Mutating a helical minibinder against a Leptospiraceae STAS domain

The starting design is a 66-residue minibinder that lays two helices across a mostly helical face of a STAS domain-containing protein from a Leptospiraceae bacterium. All structures and outcomes here come from computation, not from measurement.

Target: MAINNLKVDEFEVETTLNKSVLELKFRGSIHAANPEEFMQPFFDDIINEALSRKLSLKCDFVELEYMNSASIPPLIHLLRQLAENEINGDFIYDSSRKVQTASFRALDVIARKSDYTNVKGV

Starting binder: RLSPVELIERIVAYVFRRIQSIVRRAEESSGSFGDGEAEVDRRINSLEDRLDRLFDRHEPLLFRRR

The predicted pose of the binder on its target:
């Protein structure tokens, strides 16, 4: 498997393959000024692996404490890549946290335009 | 000079920044104020509505159905 975890400062993503679901667990905080520099290559690798092995994605943000607005374009790119490649993706957030709820409700406005992506509060 | 997709992504990032700021300020006030919560909800709903219209207008550019 060519998929590795990502770790940049206090931000990390743990990847786990569970049957046909590639699970990404986001943790820490994203404060980088240009987070696309590490997020975009990582998501490209994730998409390529999911295509190669016919996987769906589960992106778990429950433990992510903070992401700055510069992190949003890479996430939108991921949503678009999932739709373009017809890869199912679930995006999970902690509905008990007000900032996460507001952020991921806004993401859901975008994600629900695609048949392939779902945003779920837990 | 920005592509239409890049421009849209910048607008979305701006909206997310606004939403995060609104919620953080409401939390820093500590203790719920009824009118304050309703105002926060209205502002967030308005921003969500703007995203919805933006993406409806540009859906073919952003999400391909094939």
């Amino acid at each position: 498997m060519a998929i590795n975890n990502l770790k940049v400062d206090e931000f990390e993503v743990e990847t786990t393959l569970n049957k046909s679901v590639l699970e990404l667990k986001f943790r820490g905080s994203i404060h980088a000024a240009n987070p696309e520099e590490f997020m975009q290559p990582f998501f490209d690798d994730i998409i390529n692996e999911a295509l190669s092995r016919k996987l769906s994605l589960k992106c778990d943000f429950v433990e992510l404490e903070y992401m700055n607005s510069a992190s949003i374009p890479p996430l939108i790119h991921l949503l678009r890549q999932l739709a373009e490649n017809e890869i199912n993706g679930d995006f999970i957030y902690d509905s008990s946290r007000k900032v996460q709820t507001a952020s991921f409700r806004a993401l859901d406005v975008i994600a629900r335009k695609s048949d392939y992506t779902n945003v779920k509060g837990v | 000079r920005l592509s239409p997709v890049e421009l849209i992504e910048r607008i979305v990032a701006y909206v997310f920044r606004r939403i995060q700021s609104i919620v953080r300020r409401a939390e820093e006030s500590s203790g719920s104020f009824g009118d304050g919560e309703a105002e926060v909800d209205r502002r967030i709903n308005s921003l969500e509505d703007r995203l919805d219209r933006l993406f409806d207008r540009h859906e073919p550019l952003l999400f391909r159905r094939r």

The binder's first helix sets Val12 and Phe16 against a hydrophobic patch that includes target Ile72, Ile76, Leu107 and Ile110. Its second helix offers acidic side chains to target Arg105 and Lys113, and Phe63 in its tail rests by target Arg80 and Ala83. Each mutant is made from the best design so far, called the reference, and compared with it.

The first mutant combines Gln20 to Phe with Phe55 to Val, and the modelled interface improves. Position 20 trades a hydrogen bond to the backbone of target Met67 for packing against target Met67, Asn68, Ser69 and Ser103. Val55 loses target Ile110 but still meets Lys113. Burying the new ring may explain the gain, though neither mutation is tested alone. Both enter the reference.

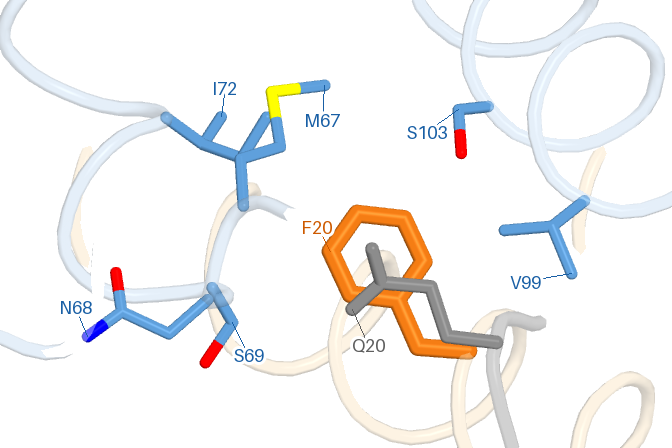
Gln20 to Phe near target Met67, Asn68, Ser69 and Ser103, with the old side chain gray, the new one orange and target residues blue. Throughout, dashed lines are the polar contacts of just the one model drawn; the text goes by what most predictions agree on, which may be fewer bonds.

With Phe16 to Leu and Glu48 to Arg, predicted binding is greatly reduced. Leu16 keeps the ring's hydrophobic partners, whereas Arg48 loses the salt bridge to target Arg105. Placing like charges together is a likely cost, and leucine may also fill the patch less well.

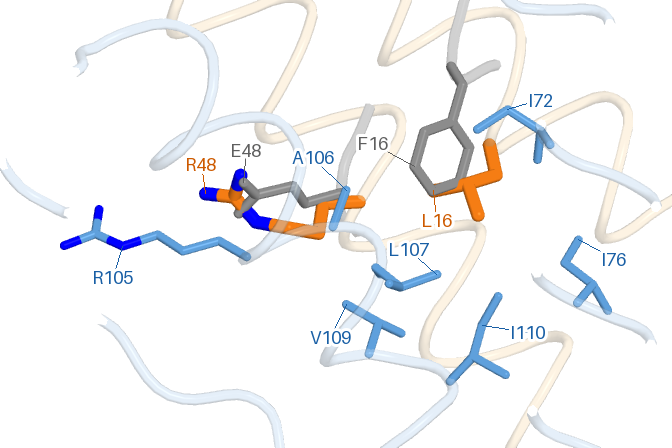
Phe16 to Leu and Glu48 to Arg, with target Ile72, Arg105 and Ile110.

Arg24 to Tyr with Val55 to Trp is computed to be strongly unfavorable. Tyr24 gains target Tyr66 and Val99, and Trp55 reaches target Ile76, Arg80 and Ile110. However, binder Phe63 loses target Ile110, and binder Asp52 loses a salt bridge to target Arg112. The added bulk may displace more useful contacts.

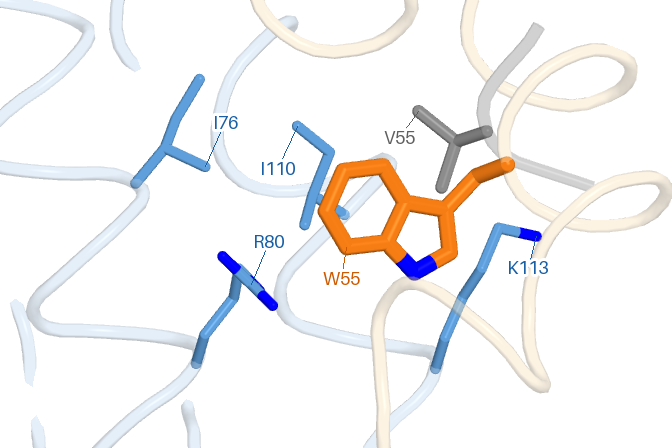
Val55 to Trp among target Ile76, Arg80, Ile110 and Lys113.

Arg65 to Lys leaves predicted binding essentially unchanged. This tail position stays positive and has no lasting target contact either way. The reference keeps arginine.

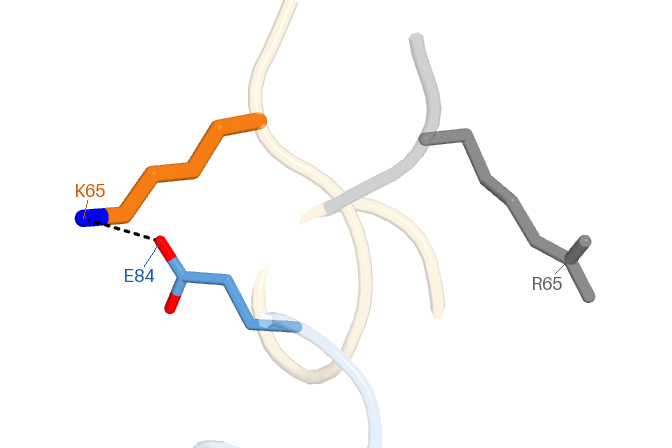
Arg65 to Lys near target Glu84, with the old binder overlaid on the new pose.

Changing Leu62 to Met and Phe63 to Asn makes the modelled interface deteriorate sharply, leaving no reliable placement for the binder. In the reference, the Leu62 backbone hydrogen-bonds to target Arg80, and Phe63 lies against target Arg80, Ala83, Ile110 and Lys113. A small polar amide probably cannot replace that ring, although Met62 may contribute.

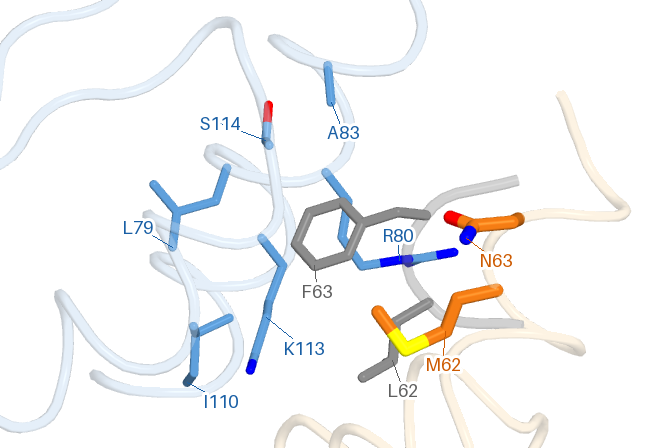
Leu62 to Met and Phe63 to Asn, overlaid on the reference pose by target Arg80, Ala83 and Ile110.

Arg17 to Leu plus Glu48 to Gln is expected to hurt badly. The binding mode becomes uncertain, so only the old contacts can be read: Arg17 touches target Ser69, and Glu48 pairs with target Arg105. Glutamine keeps the shape of glutamate without its charge, again suggesting that this salt bridge matters, though Leu17 may share the blame.

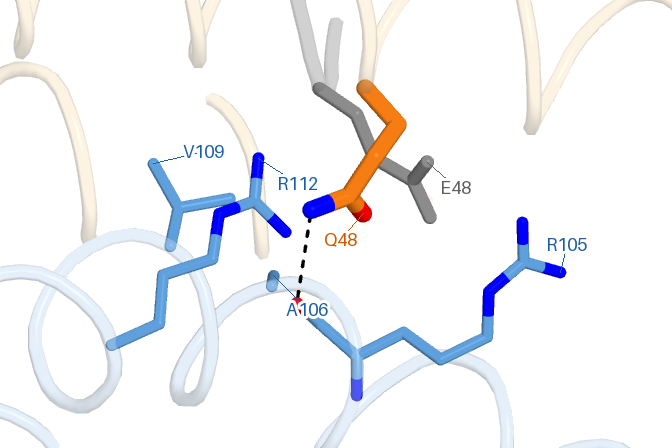
Glu48 to Gln beside target Arg105 and Val109.

For Val5 to Asp with Arg65 to Asp, predicted affinity decreases steeply, and no convincing complex emerges. Val5 only grazes target Arg80 and Arg65 has no regular partner, so the contacts do not explain the loss.

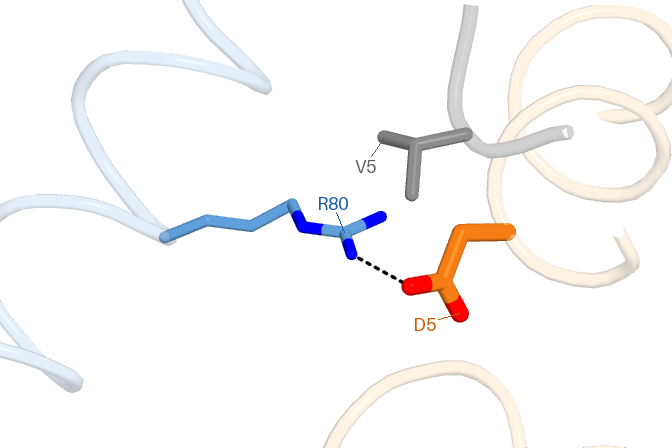
Val5 to Asp beside target Arg80.

After Ala13 to Ile and Phe63 to Tyr, the modelled interface deteriorates markedly. Ile13 adds target Ile72 to its contact with target Pro73, and Tyr63 hydrogen-bonds to the backbone of target Ile110. Meanwhile, binder Phe16 leaves target Ala106 and Leu107, and binder Glu9 loses its salt bridge to target Arg80. The larger residue at 13 may push the first helix out of position.

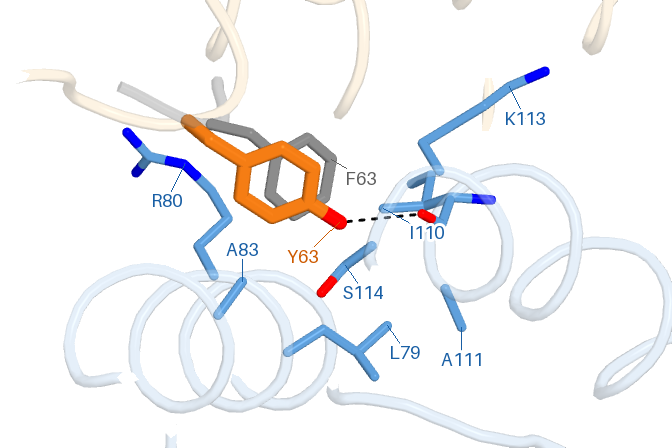
Phe63 to Tyr among target Arg80, Ala83, Ile110 and Lys113.

Pairing Val5 to Ala with Leu51 to Asn greatly reduces predicted binding and leaves the pose unresolved. Leu51, on the second helix, covers target Ala106 and Val109. Asparagine plausibly suits that nonpolar surface poorly, but its effect cannot be separated from that of Ala5.

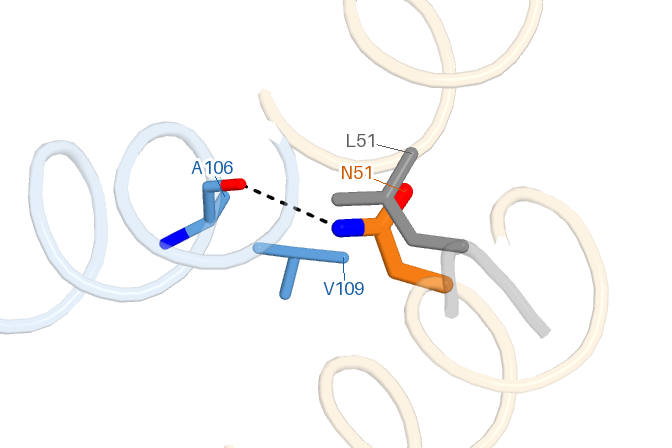
Leu51 to Asn facing target Ala106 and Val109.

Arg24 to Ser and Glu27 to Ala are together computed to be very unfavorable, with no trustworthy pose. In the reference, Arg24 has no persistent target contact and Glu27 merely brushes target Lys98 and Val99, which offers little explanation.

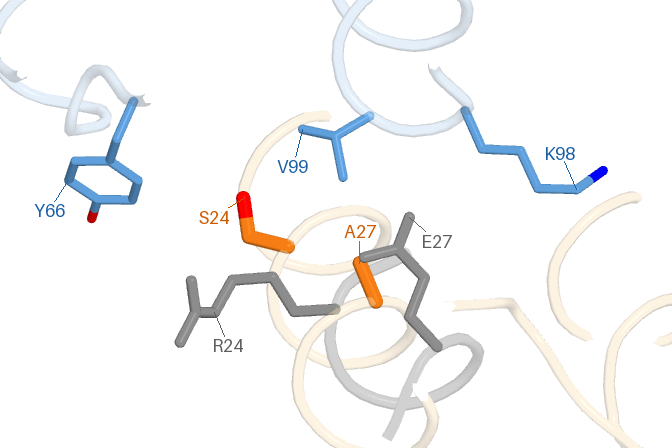
Arg24 to Ser and Glu27 to Ala near target Tyr66, Lys98 and Val99.

Ala13 to Phe alone sharply decreases predicted affinity. The ring keeps target Pro73 and adds target Ser69 and Ala70, but binder Val12 loses target Ile76 and binder Arg17 loses target Ser69. The helix probably lies too close to the target here to take a large side chain without disturbing its neighbors.

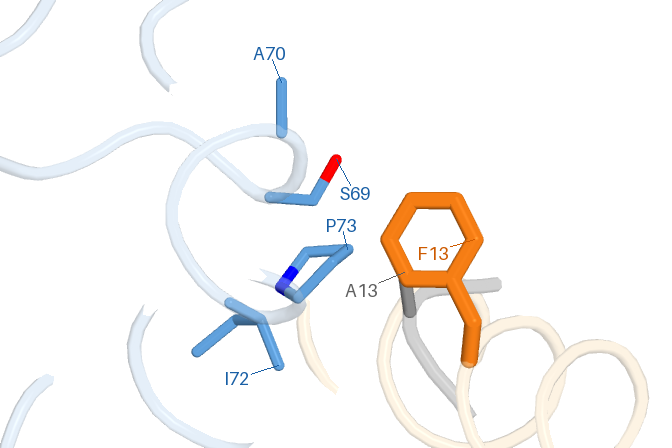
Ala13 to Phe by target Ser69, Ala70 and Pro73.

With Phe20 to Tyr, predicted binding is reduced. The ring leaves target Met67, Asn68, Ser69 and Ser103 for target Tyr66 and Val99, and binder Glu9 again loses target Arg80. The extra hydroxyl seems not to fit where phenylalanine sits.

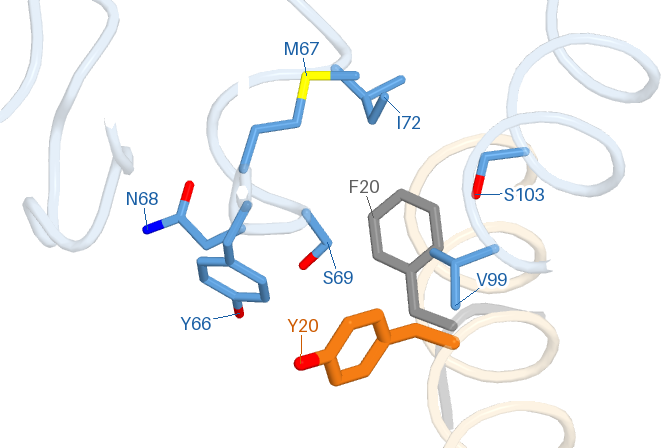
Phe20 to Tyr with target Tyr66, Met67, Val99 and Ser103.

Asn45 to Ala with Glu59 to Gly is expected to hurt considerably. Ala45 cannot make asparagine's hydrogen bond to target Arg105, and Gly59 gives up a faint contact with target Lys113. Glycine may also loosen the second helix, so either mutation could be responsible.

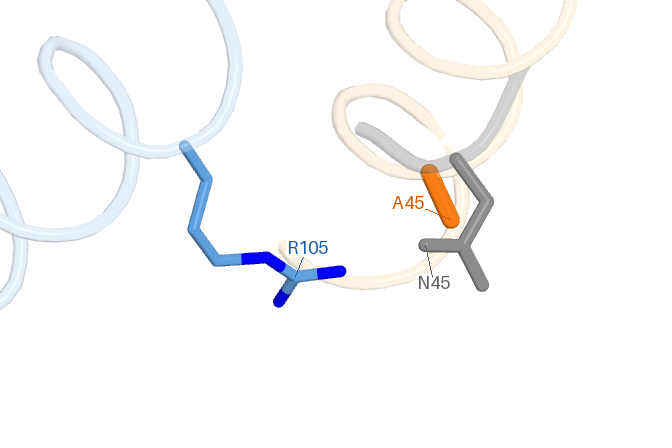
Asn45 to Ala beside target Arg105.

Leu51 to Ile increases predicted affinity. The side chain keeps target Val109 and trades target Ala106 for Ile110, while binder Ala13 gains target Ile72 and binder Leu62 settles against target Arg80. Isoleucine is just as nonpolar but branches nearer the backbone, which apparently fits this surface better. It joins the reference.

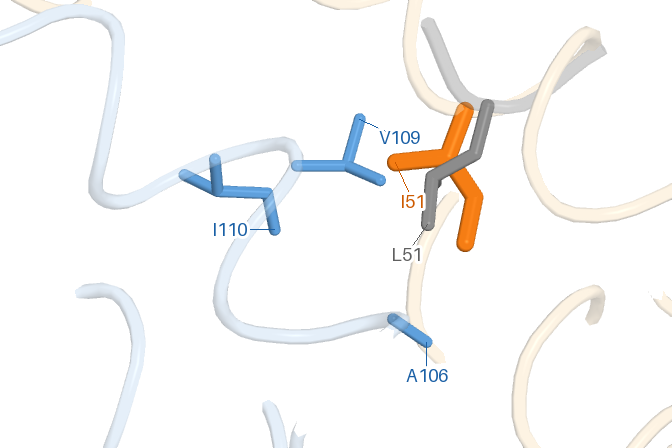
Leu51 to Ile facing target Ala106, Val109 and Ile110.

With Ala13 to Thr and Phe16 to Thr, the modelled interface deteriorates severely, and the binder has no dependable position. In the reference, Ala13 meets target Ile72 and Pro73, and Phe16 spans target Ile72, Ala106, Leu107 and Ile110. Threonine may be too bulky for the first site, too small and polar for the second, or both.

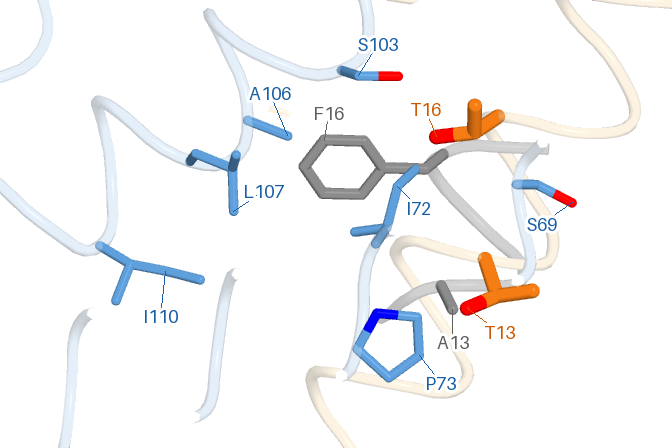
Ala13 to Thr and Phe16 to Thr near target Ile72, Pro73, Leu107 and Ile110.

Val23 to Ala plus Asp41 to Glu is computed to be favorable. Ala23 keeps target Val99 but lets go of target Lys98. Asp41 has no stable partner, whereas the longer Glu41 forms a salt bridge with target Arg105. That extra reach is a plausible cause, although the mutations are not separated. Both are carried forward.

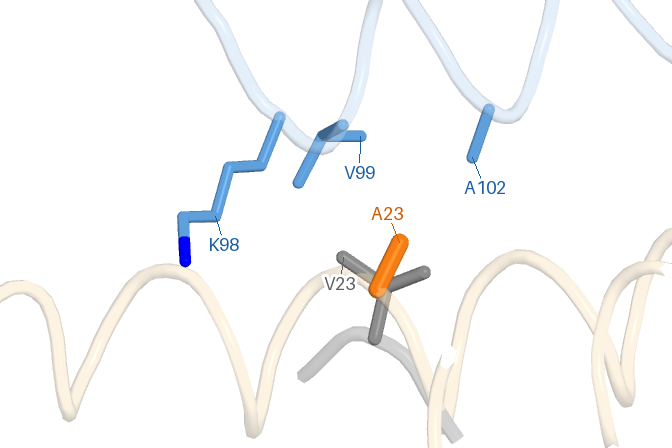
Val23 to Ala near target Lys98, Val99 and Ala102.

For Glu9 to Tyr with Leu61 to Ile, predicted binding is greatly reduced and the pose is in doubt. In the reference, Glu9 lies along target Pro73 and Ile76 and pairs with target Arg80, which binder Leu61 only skims. Losing that charge pair is the more obvious suspect.

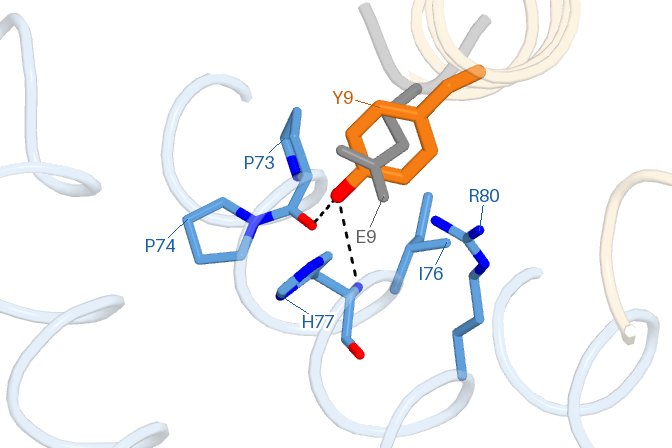
Glu9 to Tyr by target Pro73, Ile76 and Arg80.

Arg17 to Ala with His58 to Asn leaves predicted affinity about the same. Position 17 loses most of its contact with target Ser69, and position 58 has no consistent partner either way. Arg17 thus looks dispensable, which points toward Glu48 as the cause of the earlier loss when both were changed. The reference stays as it is.

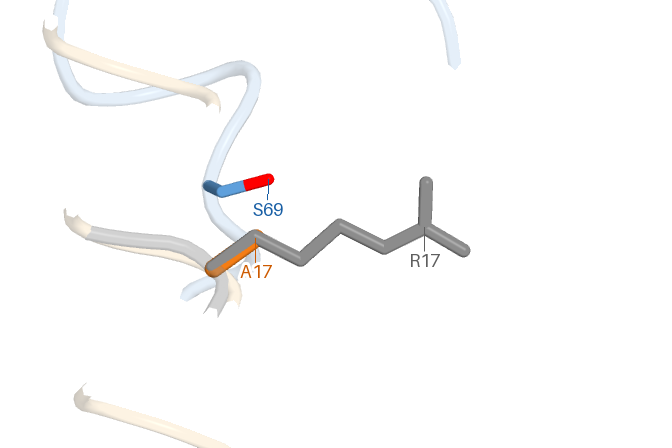
Arg17 to Ala beside target Ser69.

When Arg65 to Lys is tried on the current reference, predicted binding is again essentially unchanged. Arginine has no regular contact and lysine only grazes target Glu84. The mutation is not kept.

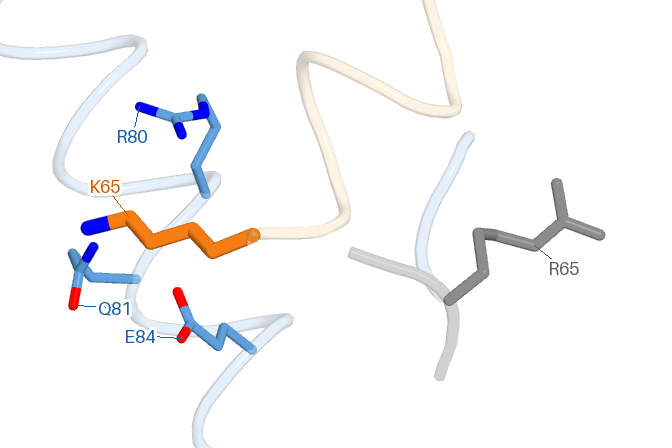
Arg65 to Lys near target Arg80, Gln81 and Glu84, with the old binder overlaid on the new pose.

The best design overall carries Gln20 to Phe, Val23 to Ala, Asp41 to Glu, Leu51 to Ile and Phe55 to Val. Its predicted binding is greatly improved over the start, and its interface is modelled with confidence.

Final binder: RLSPVELIERIVAYVFRRIFSIARRAEESSGSFGDGEAEVERRINSLEDRIDRLVDRHEPLLFRRR

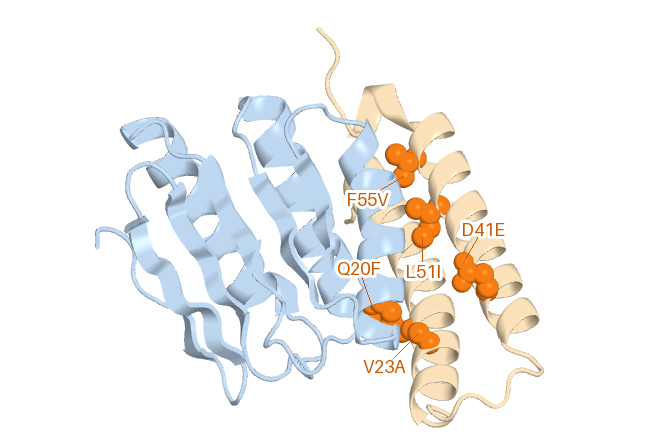
The final complex, with the target pale blue, the binder pale orange and the side chains that differ from the start as orange spheres.

Against this target, the predictions favor a closely fitted nonpolar center bordered by acidic residues. On the binder's first helix, that means a small Ala13 against target Ile72 and Pro73, Phe16 in the hydrophobic patch, and phenylalanine rather than tyrosine at 20, by target Met67 to Ser69. Further along, they favor Ile51 over target Val109 and Ile110, and Phe63 by target Arg80 and Ala83. At the border, binder Glu9 pairs with target Arg80, binder Glu41, Asn45 and Glu48 engage target Arg105, and binder Asp52 and Asp56 meet target Lys113.

The clearest things to avoid are bulk at binder position 13 and a ring hydroxyl at 20. Paired mutations also argue, less directly, against small polar residues at 16, 51 or 63, tryptophan at 55, and removing the negative charge at 9 or 48. A new contact is not expected to help if making it unseats the neighboring side chains.